# Designing an antibody against tubulin-specific chaperone A

How can antibody loops grip a helical surface where acidic, basic and nonpolar side chains lie close together? Charges need partners to offset the water they shed, while nonpolar groups need a close fit. That is the problem posed by tubulin-specific chaperone A from Agaricomycetes incertae sedis.

Target sequence, possibly a single domain: MSEDNKVQAQLKRQLKIKTGIVQRYLKELALYKNETEDMQRKVDKLLADGVEGWDLKNARNMLEESKKMVPDTQGRLEKAVAELRDVTIQAKLDTGMHESEEYLKADEALEEAHL

Starting antibody Fv: VH: QVQLVQSGAEVRKPGASTKVSCKASGYKFTDYKMHWVRQAPGQGLEWMGIIRTWDGDTTYAQKLQGRVTMTRDTSTSTVYMELSSLRSEDTAVYYCARLGGRLLLEPTTDSYWGQGTLVTVSS VL: QSVLTQPSSVSGTPGQRVTISCSGSSSNIGSRDVNWYQQLPGTAPKLLIYGNNKRASGVPDRFSGSKSGTSASLAISGLQSEDEADYYCAARDSSRRTYVFGGGTKLTVL

Modelled complex:
Amino acid sequence: MSEDNKVQAQLKRQLKIKTGIVQRYLKELALYKNETEDMQRKVDKLLADGVEGWDLKNARNMLEESKKMVPDTQGRLEKAVAELRDVTIQAKLDTGMHESEEYLKADEALEEAHL
Amino acid sequence: QVQLVQSGAEVRKPGASTKVSCKASGYKFTDYKMHWVRQAPGQGLEWMGIIRTWDGDTTYAQKLQGRVTMTRDTSTSTVYMELSSLRSEDTAVYYCARLGGRLLLEPTTDSYWGQGTLVTVSS
Amino acid sequence: QSVLTQPSSVSGTPGQRVTISCSGSSSNIGSRDVNWYQQLPGTAPKLLIYGNNKRASGVPDRFSGSKSGTSASLAISGLQSEDEADYYCAARDSSRRTYVFGGGTKLTVL
């Protein structure tokens, strides 16, 4: 395998793996945000119904625990995005790589992760 | 501390080109996209395009496709906007702006704009 | 011609509440968050509202934003003379990786 082909194969593997990691954390982040919204609605309903005491306190505690998962997952996503981005920069310097399926999927994942 | 400093005002003749620079400081340059926005005298804001600073990929407003080129130099944390085949209606203040956050899910609590560069196109 | 449609002008008197509308489409406001920018005369724009309804740093709570369907609204309560400015809505366009501004609304405080 030529030196260029070995480098391309290595980059394609890294692109595929790191794209999957970014996609997984994006999915997990959406799930935790949905969970937090669901818990917020439960707290809001208890307040609207005039519920007090343990049931409200417990619902609020569960909401606060759910809220903690979001920034933890965002931090992991940030690291995963930075690593994928580094590989795409290297891959883009290679004339044939930025048209590859692996590169295009990585690029789409980065676009989904950035504002 | 985030600061975007643009190159100075320019006067150009129709048919010429102009290239405006925007030097960024106070943040990690390659974590953020950079927008270019122009404003003709007495007119509203017109988005021109965006560059991804980490890989140089660009998207331009359809109206300007073929006349605008955006580039960046990561070693100097500088973006450039070049507009060719200038017309009198290209007379405007040109802004670089950091309008988004690093990640889709990271809140954007501020925007940062350069001071603006007046480009005047007259014969 | 702006992709996002705003009234060209709105006016009010000090202490009143005014609203500025922004109408778009399913590819922008319908699927993406709306931002609002304020531009005082002779200055660069500054972010006022992000994420449809969140205030940017240092923005008083008399500014608020909302979104419904493909339309968005900026509300300014307790209107003050320093609110006299141009206001722009903006959003990403999901179909093109582009950004769009509304045509702008001049707010006059009478």

Structures and binding changes alike come from a structure prediction model and its interface score, not from lab measurements.

H: and L: mark the antibody's heavy and light chains, each numbered sequentially. Unprefixed residues, such as H114 and L115, belong to the target. Each trial modifies the reference, the best design so far, beginning with the starting antibody.

## Trial 1

What happens with D to E at position H:57 and T to Y at position H:109?

The variant is predicted to bind more tightly and becomes the reference. In CDR-H2, the longer H:E57 keeps the salt bridge with K92 but no longer sits near the like charge of D107. In CDR-H3, H:Y109 rests against L115, where threonine had no steady contact. Either gain could outweigh the loss of L:R92's salt bridge with E111.

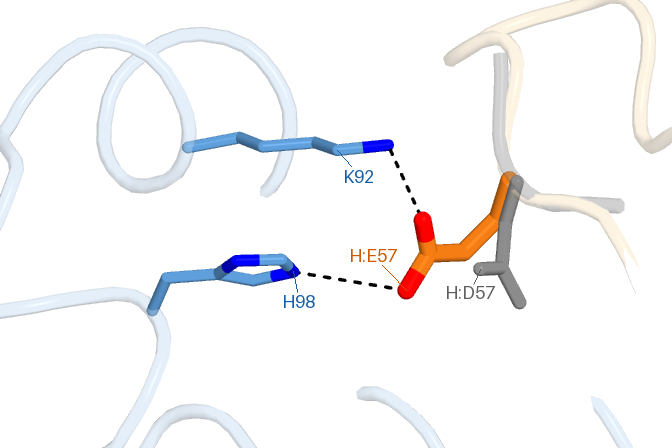
D to E at H:57 near K92 and H98, with the old side chain gray, the new one orange and target residues blue. Dashes in these pictures mark polar contacts in a single prediction; a bond that most other predictions lack is treated as absent in the text.

## Trial 2

How does the reference respond to D to S at position H:55 and G to L at position H:100?

It is predicted to bind far more weakly, so both substitutions are dropped. H:D55 had a backbone hydrogen bond to K92, despite lying near D107, and H:G100 grazed L115. The variant has no reliable pose. Leucine may crowd CDR-H3, or the lost acid may matter.

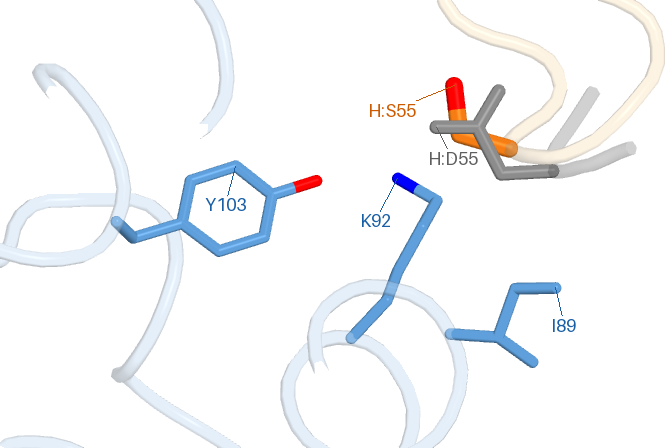
D to S at H:55, with I89, K92 and Y103.

## Trial 3

What follows from K to R at position H:33 and E to D at position H:57?

The result is inferior by the score, and the reference stays. In CDR-H1, H:R33 preserves the E111 salt bridge and adds packing on H114. However, the shorter H:D57 only brushes K92, and light-chain packing on L115 and E112 disappears. These losses may outweigh the added contact.

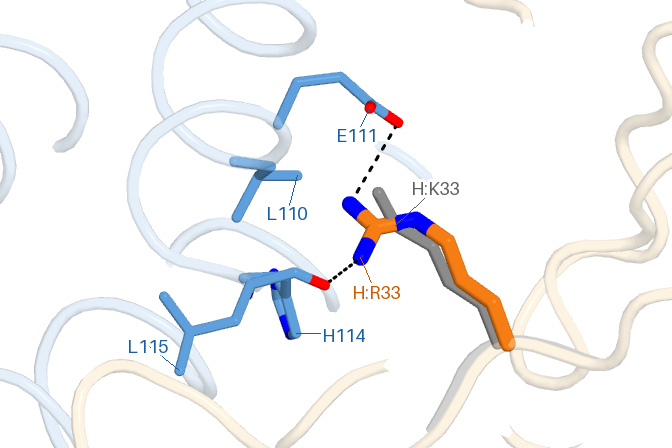
K to R at H:33, with L110, E111, H114 and L115.

## Trial 4

What is the effect of R to H at position H:52 and R to Y at position L:96?

The pair is predicted to weaken binding greatly and is discarded. H:R52 bridged both D107 and E111, while L:R96 in CDR-L3 lay against E112. No dependable pose remains. Histidine is shorter and mostly neutral, and tyrosine is uncharged, so this acidic patch probably loses needed partners.

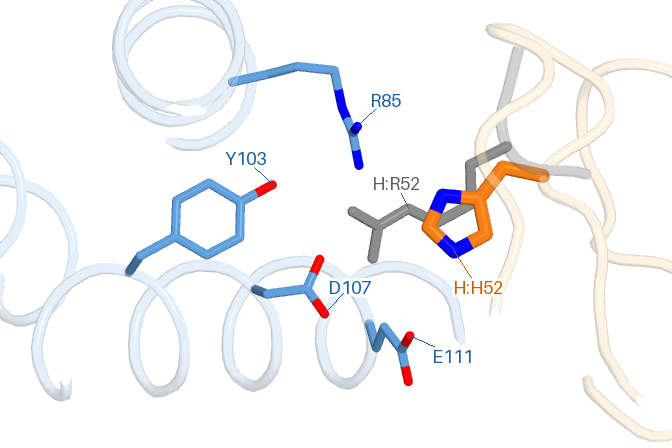
R to H at H:52, with R85, Y103, D107 and E111.

## Trial 5

How does CDR-H3 fare with R to L at position H:102 and L to F at position H:104?

This design is superior by the score and becomes the reference. H:L102 trades the E78 salt bridge for nonpolar contact with L77 and A113. H:F104 gives up packing on A113 and L115 and a backbone hydrogen bond with A113, and merely grazes Q74. The pose shifts, and H:W54 gains contact with I89, so the benefit may lie in the overall fit.

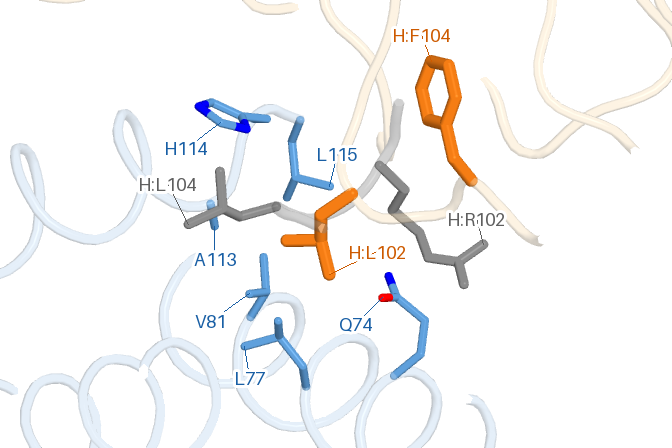
R to L at H:102 and L to F at H:104, with the old binder overlaid on the new pose, beside Q74, L77, V81, A113, H114 and L115.

## Trial 6

What comes of E to W at position H:57 and R to Y at position L:92?

Much weaker binding is predicted, leaving the reference unchanged. H:E57 paired with K92, and L:R92 hydrogen-bonded to the backbone of E111. The variant cannot be placed reliably, perhaps because bulky neutral rings replace two flexible, charged side chains.

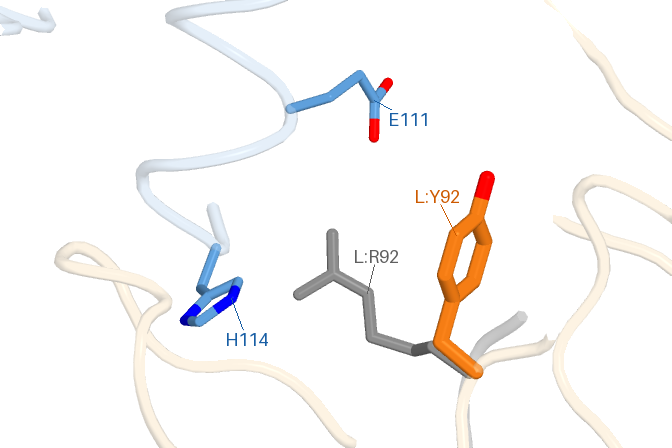
R to Y at L:92, overlaid on the earlier pose, with E111 and H114.

## Trial 7

What about D to E at position H:31 and L to V at position H:103?

Together they are predicted to strengthen binding, and both are kept. H:E31 retains the R85 salt bridge and also packs against that arginine, though it nears the like charge of E78. Where leucine only skimmed L115, H:V103 nestles against A113 and L115 and forms a backbone hydrogen bond with A113. The smaller side chain may let the loop approach more closely.

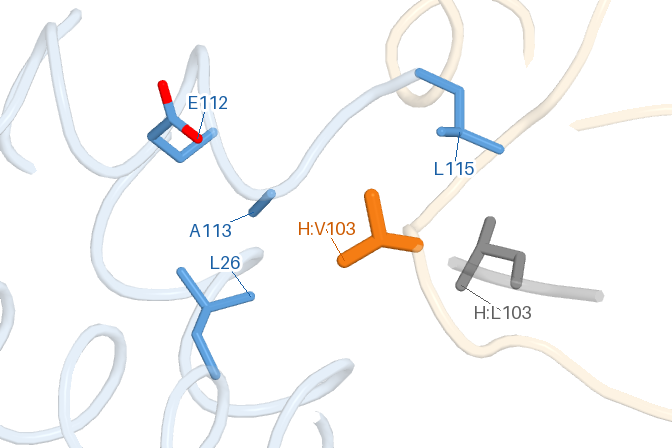
L to V at H:103, with the old binder overlaid on the new pose, beside L26, E112, A113 and L115.

## Trial 8

Where do V to F at position H:103 and D to Y at position L:33 lead?

The variant is far inferior by the score and is set aside. Its pose is uncertain. Phenylalanine may be too large for valine's place against A113 and L115, but tyrosine also removes a CDR-L1 salt bridge with the target's K33. Either could be responsible.

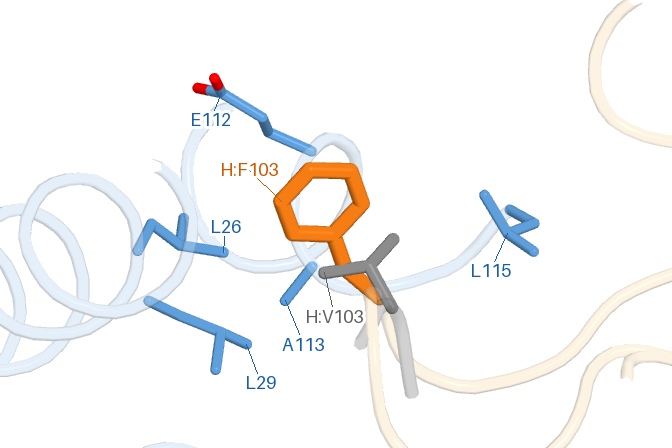
V to F at H:103, with L26, L29, E112, A113 and L115.

## Trial 9

What results from T to W at position H:30, T to G at position H:53 and L to I at position H:105?

Tighter binding is predicted, and all three enter the reference. Their own contacts explain little: H:30 still grazes R85, H:53 still has no steady partner, and H:105 moves its light touch from Q74 to E78. The effect may be indirect. H:D55 swaps its backbone hydrogen bond to K92 for a salt bridge, and H:F104 gains packing on Q74 and L77, while H:L102 leaves E78 and V81.

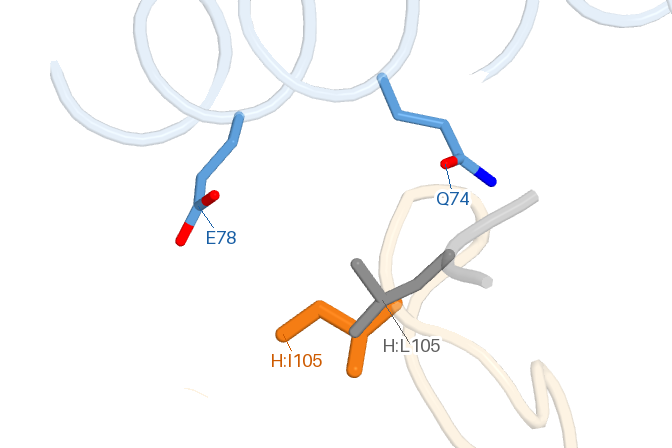
L to I at H:105, with Q74 and E78.

## Trial 10

How do E to Y at position H:31 and R to K at position L:92 compare with the reference?

They are predicted to weaken binding sharply and are not retained. H:Y31 trades the R85 salt bridge for a backbone hydrogen bond to H114. L:K92 stays positive but abandons a salt bridge with E111 for the backbone of H114 and L115. H:E106 also loses its links to K33 and Q74. The new contacts apparently cannot replace the lost charge pairs.

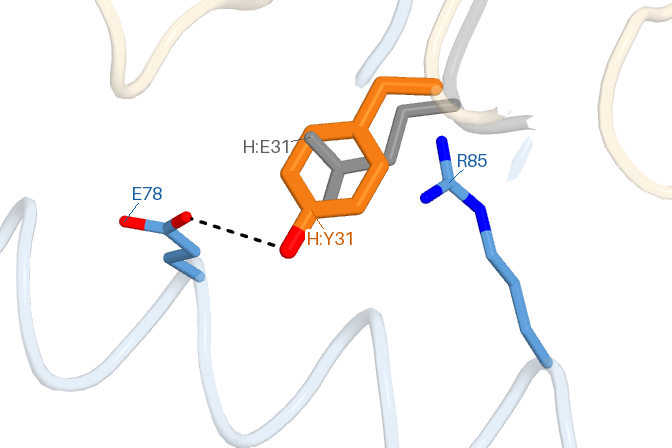
E to Y at H:31, with E78 and R85.

## Trial 11

What do G to P at position H:100 and L to I at position H:102 do?

The design is predicted to bind much more weakly, so the reference stands. H:G100 brushed L115 and H:L102 lay against H114, but no trustworthy pose now emerges. Proline and β-branched isoleucine both restrict the backbone, which may distort CDR-H3.

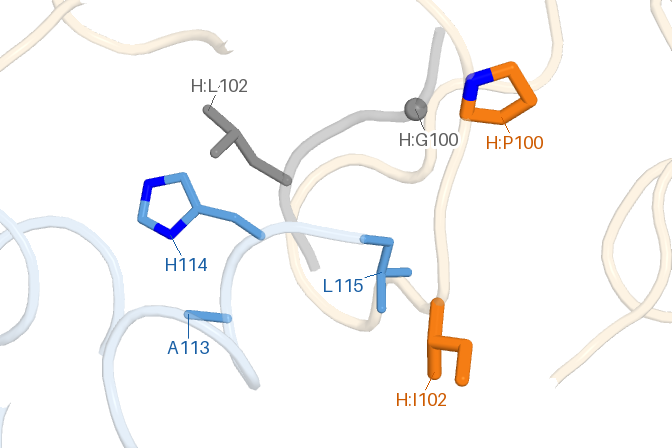
L to I at H:102 and G to P at H:100, overlaid on the earlier pose, with A113, H114 and L115.

## Trial 12

What follows K to A at position H:33, G to P at position H:100 and F to T at position H:104?

The combination is far inferior by the score and is rejected. H:A33 loses the E111 salt bridge and H114 packing, and H:P100 has no steady contact. In a different pose, H:T104 meets E112, whereas phenylalanine covered Q74, L77, E78 and V81. Losing both a charge pair and broad packing probably contributes.

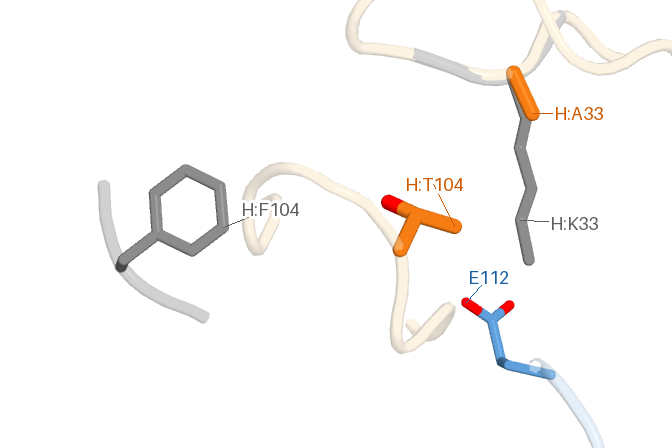
F to T at H:104 and K to A at H:33, with the old binder overlaid on the new pose, beside E112.

## Trial 13

What happens with E to D at position H:31, D to E at position H:55 and R to Y at position L:92?

Predicted binding is far weaker, and the reference is kept. The original residues formed salt bridges with R85, K92 and E111, respectively, and the variant has no clear pose. The acids change only in reach, and H:D31 bridged R85 in earlier designs, so suspicion falls more on the other two substitutions.

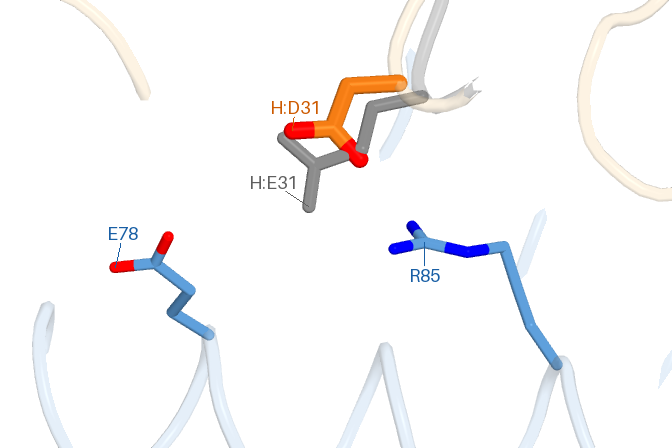
E to D at H:31, overlaid on the earlier pose, with E78 and R85.

## Trial 14

What is the outcome of D to G at position H:55 and R to L at position L:92?

This pair is predicted to weaken binding severely and is dropped. Neither glycine nor leucine can supply the former salt bridges with K92 and E111, which may explain why no reliable pose is found.

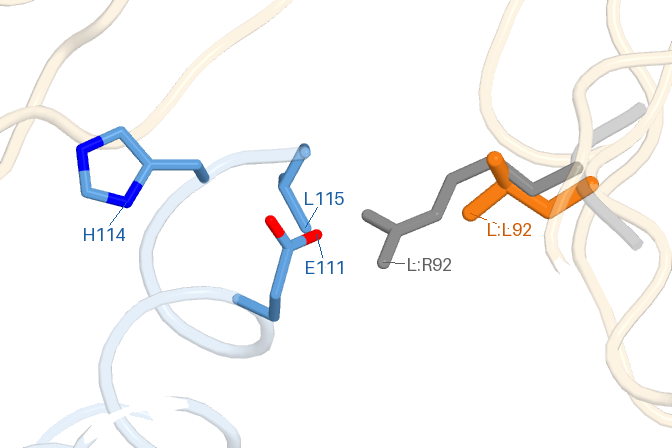
R to L at L:92, overlaid on the earlier pose, with E111, H114 and L115.

## Trial 15

How does the design fare with R to I at position H:52, L to Q at position H:102 and I to L at position H:105?

It is far inferior by the score, so the reference holds. The pose is unresolved. Isoleucine cannot bridge D107 and E111, and glutamine makes the residue that packed on H114 polar. H:I105 only grazed E78, and leucine served there earlier, making that substitution the least likely cause.

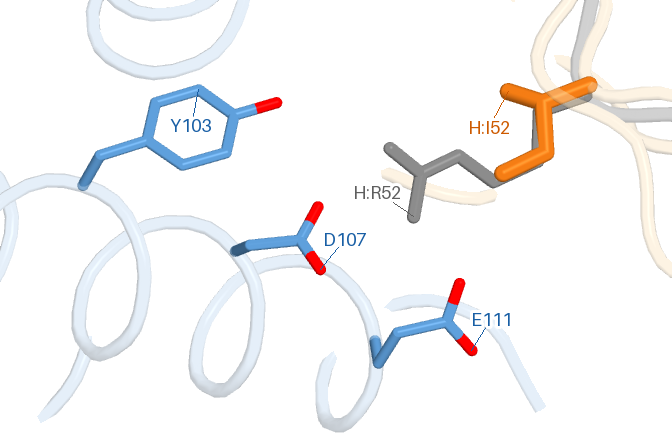
R to I at H:52, overlaid on the earlier pose, with Y103, D107 and E111.

## Trial 16

What comes of K to R at position H:28 and R to L at position L:92?

The variant is predicted to bind far more weakly and is not adopted. H:R28 gains a salt bridge with E78, where lysine had no steady contact. But L:L92 loses the E111 bridge without finding another partner, and H:E106 releases K33 and Q74. One new charge pair seems insufficient compensation.

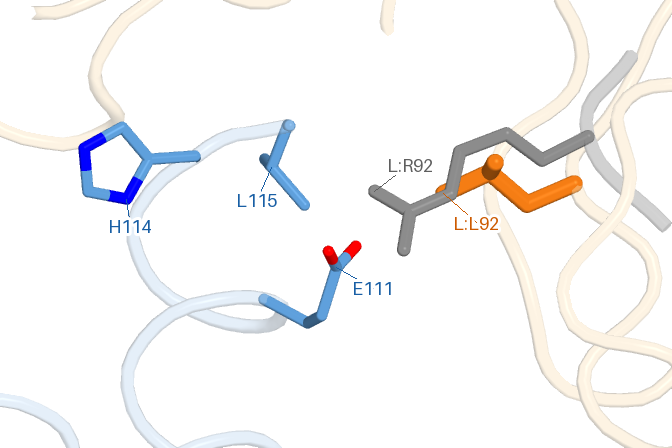
R to L at L:92, with E111, H114 and L115.

## The resulting design

The best design comes from trial 9 and carries the substitutions of trials 1, 5, 7 and 9, all in the heavy chain. It is far superior to the start by the score, with a confidently predicted interface.

Final sequence: VH: QVQLVQSGAEVRKPGASTKVSCKASGYKFWEYKMHWVRQAPGQGLEWMGIIRGWDGETTYAQKLQGRVTMTRDTSTSTVYMELSSLRSEDTAVYYCARLGGLVFIEPTYDSYWGQGTLVTVSS VL: QSVLTQPSSVSGTPGQRVTISCSGSSSNIGSRDVNWYQQLPGTAPKLLIYGNNKRASGVPDRFSGSKSGTSASLAISGLQSEDEADYYCAARDSSRRTYVFGGGTKLTVL

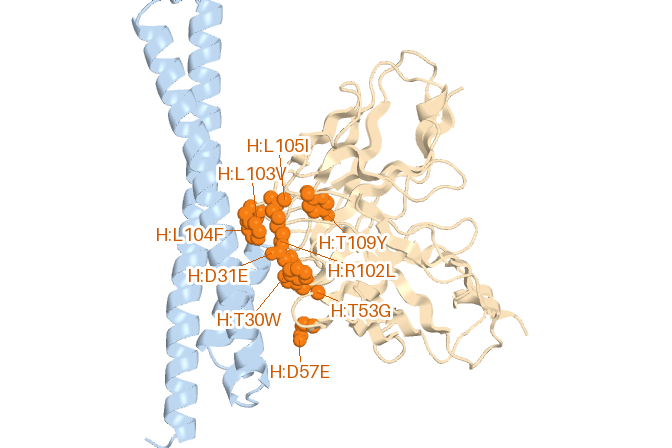
The final complex, with the target pale blue, the binder pale orange and side chains that differ from the start as orange spheres.

## What this target wants

The predictions favor positive residues facing D107 and E111: arginine at H:52, L:92 and L:97, and lysine at H:33. They favor acids opposite the target's bases, with H:E31 at R85, H:D55 and H:E57 at K92, and H:E106 at K33.

Nonpolar packing completes the modelled interface. Compact H:V103 fits against L29, A113 and L115, and H:L102 meets H114. Aromatic side chains cover other surfaces: H:F104 at L77 and V81, H:W54 at R85, I89 and H114, and H:Y109 at L115.

The predictions argue against bulk at H:103 and against replacing H:G100, H:R52, H:D55 or L:R92, where even lysine appeared in a much poorer design. Because every trial combined substitutions, these preferences for individual positions remain inferences.